Q: What surface does this antibody Fv cover on its target, the Complex 1 LYR protein domain-containing protein from Amniota?

Target: MAASSRAQVLDLYRAMLRESKRFSAYNYRTYAVRRIRDGFRENKNVKDPVEIQTLVNKAKRDLGIIRRQA

Starting Fv: VH: EVQLVESGGGLVQPGGSLRLSCAASGFKPSNPLMNWVRQAPGKGLEWVGQIVLEEPGPTTHYAESVKGRFTISRDDSKNSLYLQMNSLKTEDTAVYYCARFDNTDDYPGFYWGQGTTVTVSS VL: DIVMTQTPLSLSVTPGQPASISCKSSQSSSMLKGYFFVNWVLQKPGQSPQRLIYETKTKASGVPDRFSGSGSGTDFTLKISRVEAEDVGVYYCMQVLAGTTFGQGTKLEIK

The predicted pose of the binder on its target:
Amino acid sequence: MAASSRAQVLDLYRAMLRESKRFSAYNYRTYAVRRIRDGFRENKNVKDPVEIQTLVNKAKRDLGIIRRQA
Amino acid sequence: EVQLVESGGGLVQPGGSLRLSCAASGFKPSNPLMNWVRQAPGKGLEWVGQIVLEEPGPTTHYAESVKGRFTISRDDSKNSLYLQMNSLKTEDTAVYYCARFDNTDDYPGFYWGQGTTVTVSS
Amino acid sequence: DIVMTQTPLSLSVTPGQPASISCKSSQSSSMLKGYFFVNWVLQKPGQSPQRLIYETKTKASGVPDRFSGSGSGTDFTLKISRVEAEDVGVYYCMQVLAGTTFGQGTKLEIK
Repeated sequence: MAASSRAQVLDLYRAMLRESKRFSAYNYRTYAVRRIRDGFRENKNVKDPVEIQTLVNKAKRDLGIIRRQA
Repeated sequence: EVQLVESGGGLVQPGGSLRLSCAASGFKPSNPLMNWVRQAPGKGLEWVGQIVLEEPGPTTHYAESVKGRFTISRDDSKNSLYLQMNSLKTEDTAVYYCARFDNTDDYPGFYWGQGTTVTVSS
Repeated sequence: DIVMTQTPLSLSVTPGQPASISCKSSQSSSMLKGYFFVNWVLQKPGQSPQRLIYETKTKASGVPDRFSGSGSGTDFTLKISRVEAEDVGVYYCMQVLAGTTFGQGTKLEIK
């Protein structure tokens, strides 16, 4: 359960990084990529299933926004 | 170590043209985003525009007050940034700075030159 | 374009007293919520601008601890806990994410 949810977080993170590279404004694009990398780094050791699900839900919302706006 | 030096300022009549230069040193070869900022006497800072070196080629953006009259270019072989100013108006009178304040992955840069003065007067 | 609005435009402060400067940005729908930040810069008389705070709250190298930045979304604040004579000048908030925009400036004077 926790391992599968962690794999989902990693896949969402990779998708957010890939899509955010399409932002047209140079400084916003580079800042967004850094924020996404830092978010992954800060949360990679989270083990609590409730916290992991919260991260998944937030990442899904953010990915939808990035895809619509990029 | 990092240094930006503007030159080319001077006195010019309304409707005239002037080309400013900015020599950069102490940067790595990748200097992807550069800005021009100006300050009229006794007034606040006003962004003029930027140039970003990116694929498939450099892109520029300008403040509305200078669109169509000013052109930013760069020559990476000389580590130089240029501002071509045409159809100058008295309200373009200012100190002009070249500046870098991008937010790159490795280092959030904040560098300004000393400025060069442009006076547009009859 | 993102508009940056500072208040107040002028401050006169007794040395040792606190000062606070507000900066409000217009919203941009092209950015992720919470991915906006401001920088704070000081231009001392006769000098080029110097950065005090970047990314809303991070002090630049060599900036005294009496300076602090805070805020999120569209509302940002620079605070000086105890103003000193060397703090005179004009303070700008600025955004650098979508082009660059400066606030109008806040002139700080010692009374």

A: It covers a mostly helical patch from Y26 to R35, plus I65, I66 and Q69. The heavy chain (HC) gathers around Y26 and R29, while the light chain (LC) lies across Y28, Y31 and their neighbours. All structures and binding effects here are computed, not measured.

Numbering runs sequentially along each chain. Binder residues carry HC or LC, and unprefixed residues are the target's. Each mutant is compared with the reference, the best design so far.

Q: What does LC G34L do?

A: LC G34, in CDR-L1, makes a backbone hydrogen bond to R35. Leucine is predicted to strengthen binding, and this mutant becomes the reference. The new side chain rests against D62, I65 and I66. Covering that largely nonpolar patch probably outweighs the hydrogen bonds lost here and at LC S29 and LC L32.

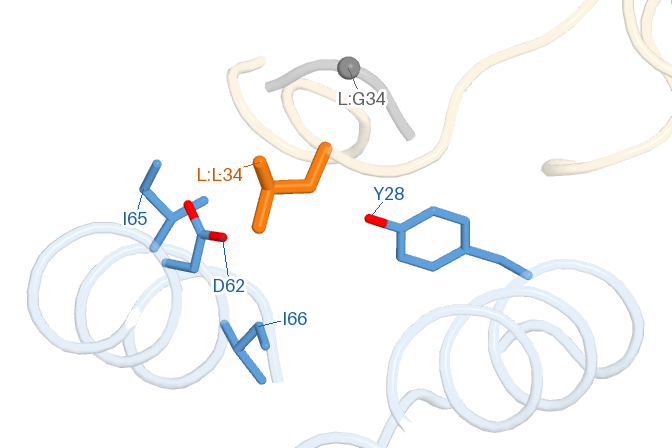
LC G34L, with the old side chain in gray overlaid on the new pose, the new one in orange, and target Y28, D62, I65 and I66 in blue. Each close-up shows one of several predicted models, with close polar atoms joined by dashes; the text follows the consensus of the predictions, so the two can differ.

Q: And LC T58K?

A: LC T58, in CDR-L2, has no lasting contact with the target. Predicted binding is unchanged, so the reference stays. The lysine sits near the similarly charged R34, apparently at little cost.

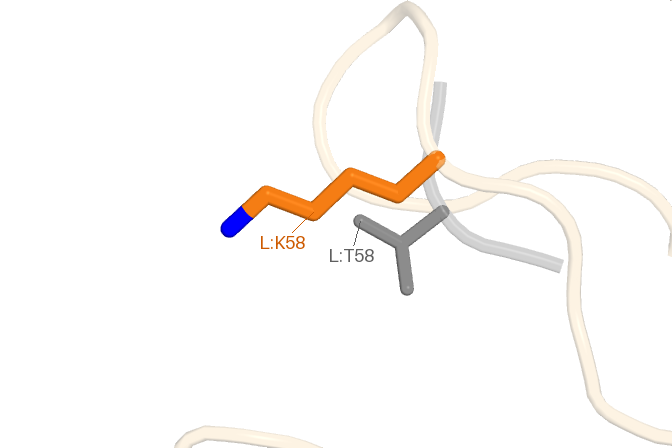
LC T58K, with no target residue near enough to draw.

Q: What about HC S30W together with LC Y35L?

A: HC S30, in CDR-H1, makes no steady contact, whereas LC Y35, in CDR-L1, touches Y28, Y31, A32, R35 and I36. Predicted affinity falls sharply. The tryptophan finds no partner, the leucine keeps only Y28 and A32, and LC L97 loses its backbone bond to Y28. Removing the broad aromatic ring is the likelier cause, though neither mutation is isolated.

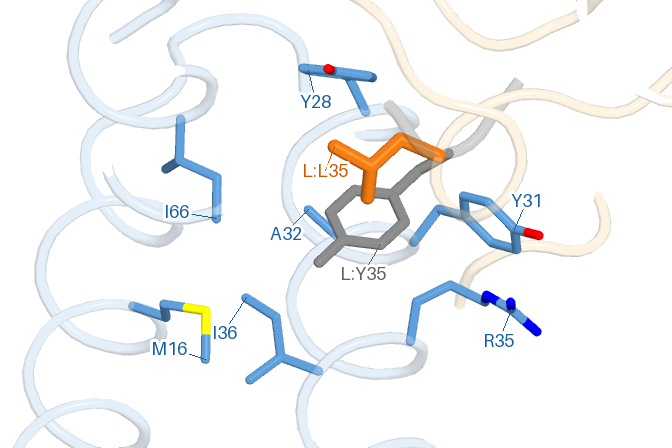
LC Y35L among target residues including Y28, Y31, A32, R35 and I36.

Q: Suppose LC Y35L is paired with LC F37M?

A: Alongside the tyrosine, this replaces LC F37, a CDR-L1 ring lying against Y31. The mutant comes out far behind in the prediction. No reliable pose emerges, so it is only an inference that losing both rings leaves Y31 poorly covered.

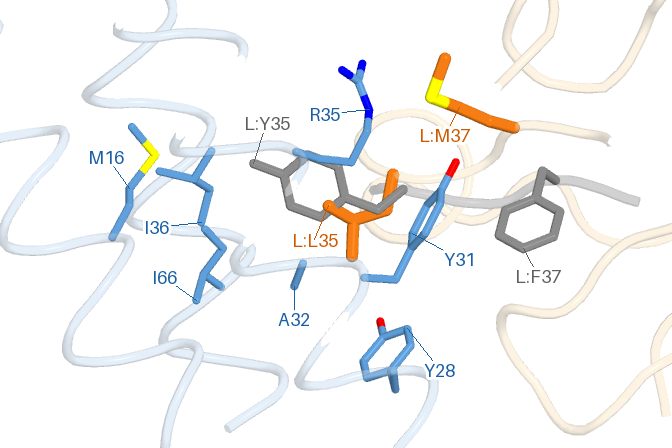
LC Y35L and LC F37M, with target residues including Y28, Y31 and R35.

Q: How does HC N103V with LC T58K fare?

A: HC N103, in CDR-H3, hydrogen-bonds to T30 and the N27 backbone and touches Y31, while LC T58 has no steady partner. Predicted binding is improved, and both mutations enter the reference. The valine nestles against N27, T30 and Y31, and its backbone bonds to R34, which the lysine again approaches. Since LC T58K alone makes no difference, the valine's nonpolar fit probably supplies the gain.

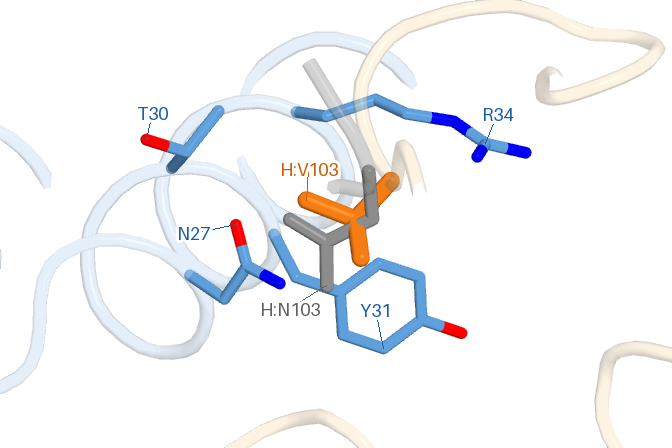
HC N103V beside target N27, T30, Y31 and R34.

Q: What happens with LC L97K?

A: LC L97, in CDR-L3, lies against Y28 and Y31 and shares a backbone-to-backbone hydrogen bond with Y28. Lysine is predicted to weaken binding greatly. It keeps both interactions with Y28 but lets go of Y31, and HC F101 loses its bond to N27, although LC M31 gains contacts with R68 and Q69. A charged, flexible side chain seems a poor substitute for leucine against two aromatic rings.

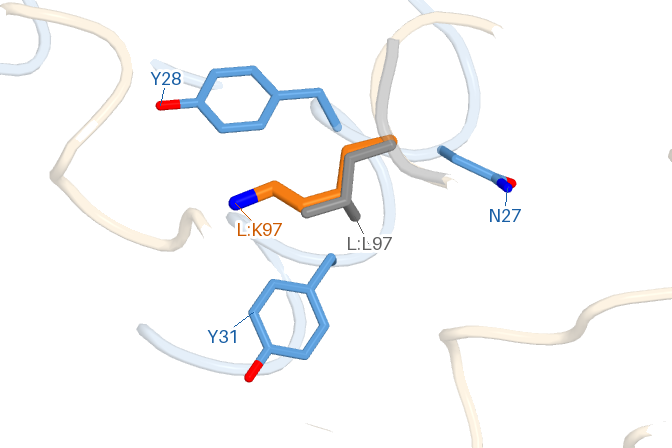
LC L97K beside target N27, Y28 and Y31.

Q: And HC P32M plus LC Y35W?

A: HC P32, in CDR-H1, rests on Y26, and LC Y35 spans the surface from Y28 to I36. Predicted binding is much reduced. With no dependable pose, the contacts cannot show which mutation is responsible.

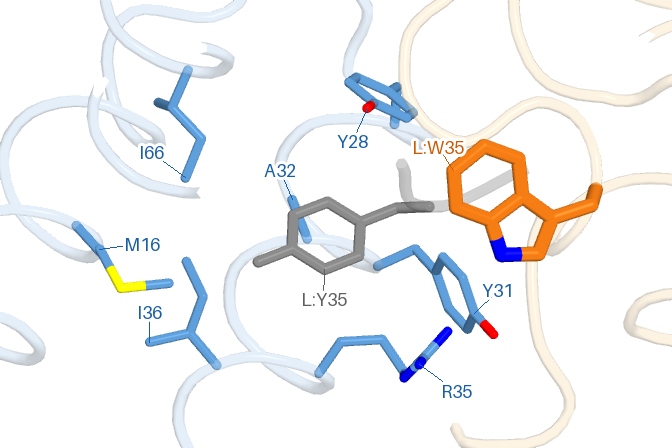
LC Y35W overlaid on the reference pose, with target residues including Y28, Y31, R35 and I36.

Q: What of LC L34G with LC L97T?

A: LC L34 covers D62, I65 and I66, and LC L97 holds Y28 and Y31. Predicted affinity drops steeply, and the binder's placement becomes uncertain. Shrinking both leucines plausibly removes two hydrophobic footholds, but their shares cannot be separated here.

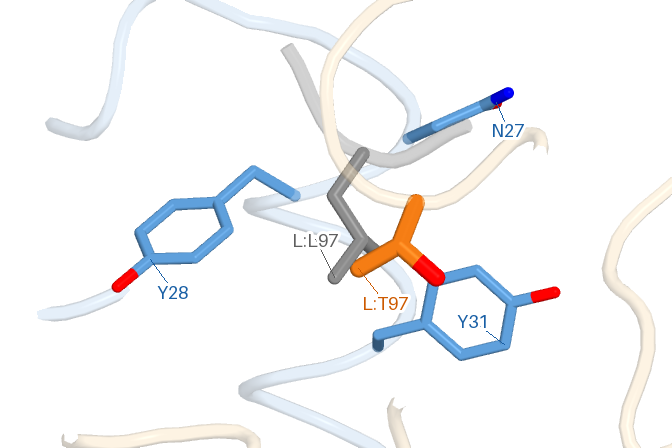
LC L97T with target N27, Y28 and Y31.

Q: Does HC T104M matter?

A: HC T104, in CDR-H3, touches T30. The mutant comes out level in the prediction and is not kept. Methionine also touches only T30, so its extra length seems to go unused.

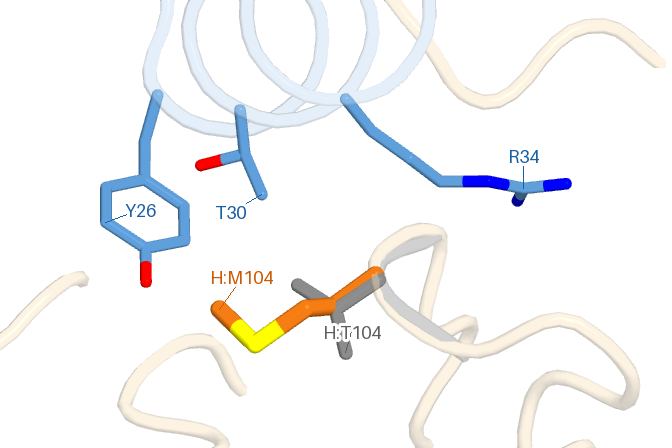
HC T104M near target Y26, T30 and R34.

Q: What does LC Y35W do by itself?

A: The tyrosine contacts Y28, Y31, A32, R35 and I36. Predicted binding is essentially unchanged, and the reference keeps tyrosine. Tryptophan preserves those contacts and reaches I66, while the LC M31 backbone bonds to Q69. Either large aromatic appears to serve, which points to HC P32M, alone or in combination, as the trouble in the earlier pair.

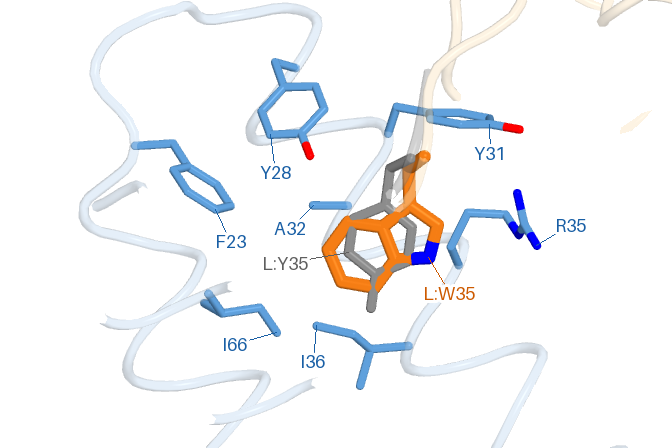
LC Y35W amid target residues including Y28, Y31, A32, R35, I36 and I66.

Q: How about LC L32R?

A: LC L32, in CDR-L1, leans on Y28. Arginine is predicted to boost binding and joins the reference. Its backbone bonds to Q69, while Y28 gains packing from LC K33 and a backbone bond from LC Y35. The benefit may come from the loop settling differently, as the contacts show no direct role for arginine's charge.

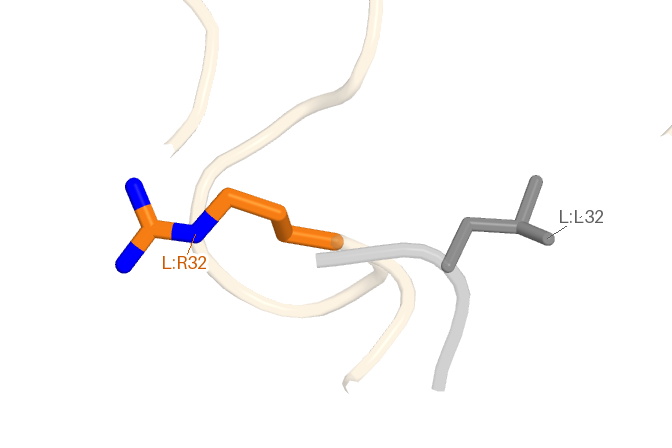
LC L32R, with the old binder overlaid on the new pose and no target residue near enough to draw.

Q: And LC L34G alone?

A: LC L34 now has a backbone bond to Y28 as well as its contacts with D62, I65 and I66. Glycine is predicted to diminish binding severely. It holds no steady contact, the binder shifts, and HC T104, LC R32 and LC K33 lose their partners. The leucine thus appears to anchor the wider pose.

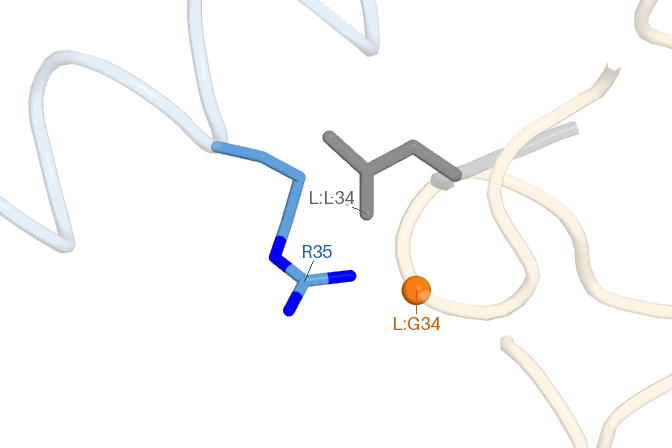
LC L34G near target R35, with the old binder overlaid on the new pose.

Q: What comes of LC F37V?

A: LC F37 sits against Y31. Predicted binding is reduced. Valine still reaches Y31, and LC E55 now does too, but LC Y35 loses its hold on Y28 and HC V103 leaves T30. The bulkier ring may help position the surrounding loops.

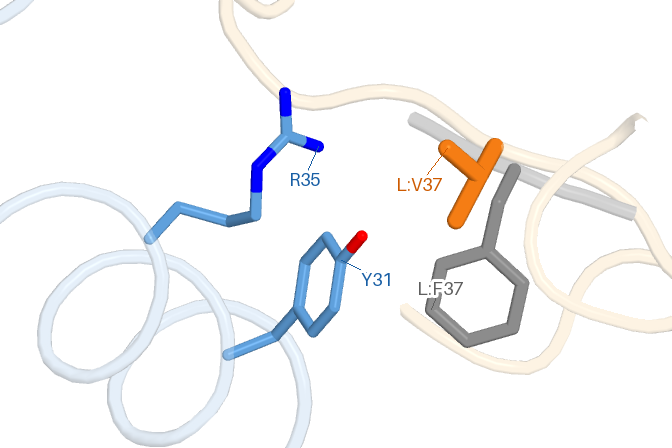
LC F37V beside target Y31 and R35.

Q: What about LC Y35D with LC L97S?

A: Both original residues contact Y28 and Y31, and LC Y35 extends to A32, R35 and I36. Predicted affinity falls a long way, and no trustworthy pose results. Small polar side chains probably cannot cover this aromatic surface, though neither mutation can be singled out.

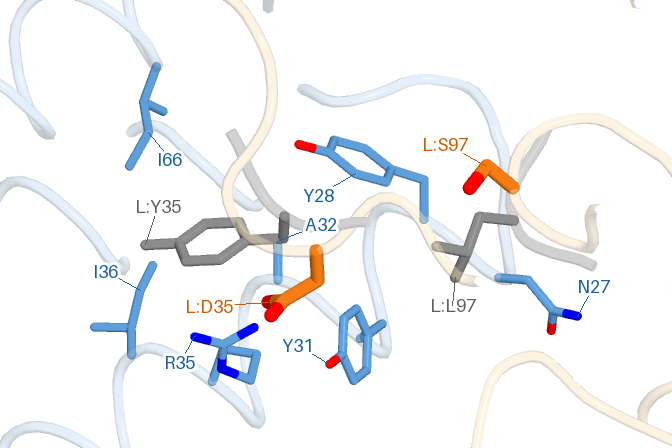
LC Y35D and LC L97S overlaid on the reference pose, with target residues including Y28, Y31, A32 and R35.

Q: How does LC K33F turn out?

A: LC K33, in CDR-L1, lies along Y28. The mutant comes out well behind in the prediction, a large loss. Phenylalanine instead meets I36, D62 and I66, with a backbone bond to R35. The pose moves, LC L34 trades D62 for packing against Y28 and Y31, and both it and LC R32 lose their backbone bonds. The ring may compete for the leucine's patch and pull the loop out of register.

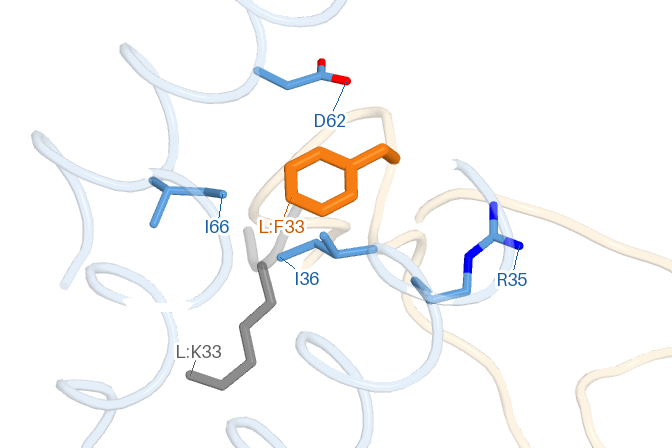
LC K33F with target R35, I36, D62 and I66, the old binder overlaid on the new pose.

Q: And LC V96H?

A: LC V96, in CDR-L3, bonds to N27 through its backbone. Predicted affinity holds steady, and the reference stays. Histidine makes the same bond, which presumably depends little on the side chain.

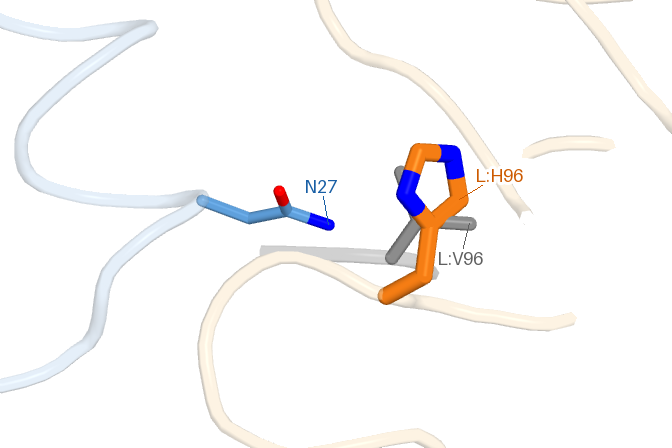
LC V96H beside target N27.

Q: What does LC L34Y do?

A: The leucine contacts D62, I65 and I66 and bonds to Y28. Tyrosine is predicted to weaken binding greatly. It makes only a backbone bond to R35. Although LC M31 gains Q69 and LC Y35 gains I66, the loop loses the contacts that arrived with LC L32R. The site seems to suit a medium aliphatic side chain, with glycine too small and tyrosine too bulky or polar.

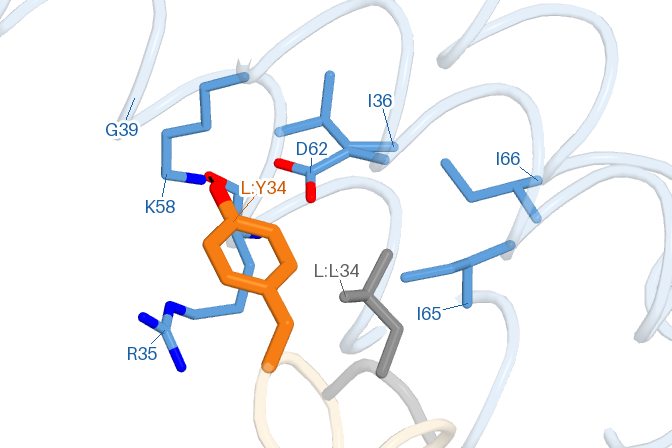
LC L34Y with target residues including R35, I36, D62, I65 and I66.

Q: Which design is best overall?

A: It is the one carrying HC N103V, LC L32R, LC G34L and LC T58K. Its predicted binding is far stronger than that of the starting Fv, and its interface is modelled with confidence.

Sequence: VH: EVQLVESGGGLVQPGGSLRLSCAASGFKPSNPLMNWVRQAPGKGLEWVGQIVLEEPGPTTHYAESVKGRFTISRDDSKNSLYLQMNSLKTEDTAVYYCARFDVTDDYPGFYWGQGTTVTVSS VL: DIVMTQTPLSLSVTPGQPASISCKSSQSSSMRKLYFFVNWVLQKPGQSPQRLIYETKKKASGVPDRFSGSGSGTDFTLKISRVEAEDVGVYYCMQVLAGTTFGQGTKLEIK

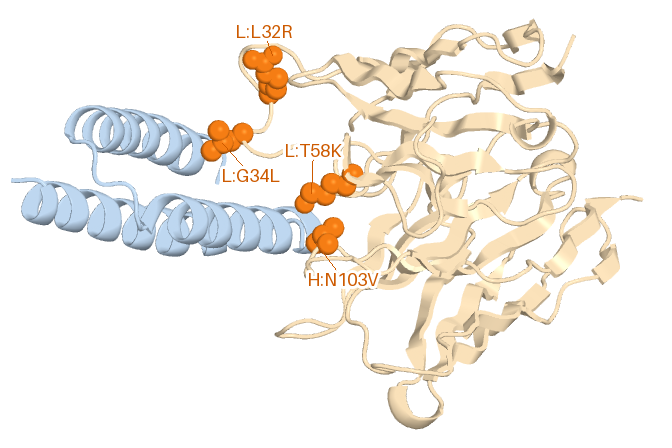
The whole final complex, with the target pale blue, the binder pale orange and side chains that differ from the start as orange spheres.

Q: So what does this target want from a binder?

A: The predictions favor nonpolar cover over Y28, Y31 and the patch at I65 and I66. That means leucine at LC 34 and LC 97, tyrosine or tryptophan at LC 35, and phenylalanine at LC 37. They also favor valine at HC 103, against N27, T30 and Y31, and a CDR-L1 loop with LC R32 and LC K33. Around this core, HC P32, HC L33 and HC V52 cover Y26, while HC E54 and LC E55 form salt bridges with R29 and R34, respectively, whose worth no mutant tests.

LC 58, LC 96 and HC 104 tolerate the substitutions tried. The predictions disfavor glycine or tyrosine at LC 34, lysine at LC 97, valine at LC 37 and phenylalanine at LC 33. On the weaker evidence of paired mutations, they also argue against replacing HC P32 or removing the ring at LC 35.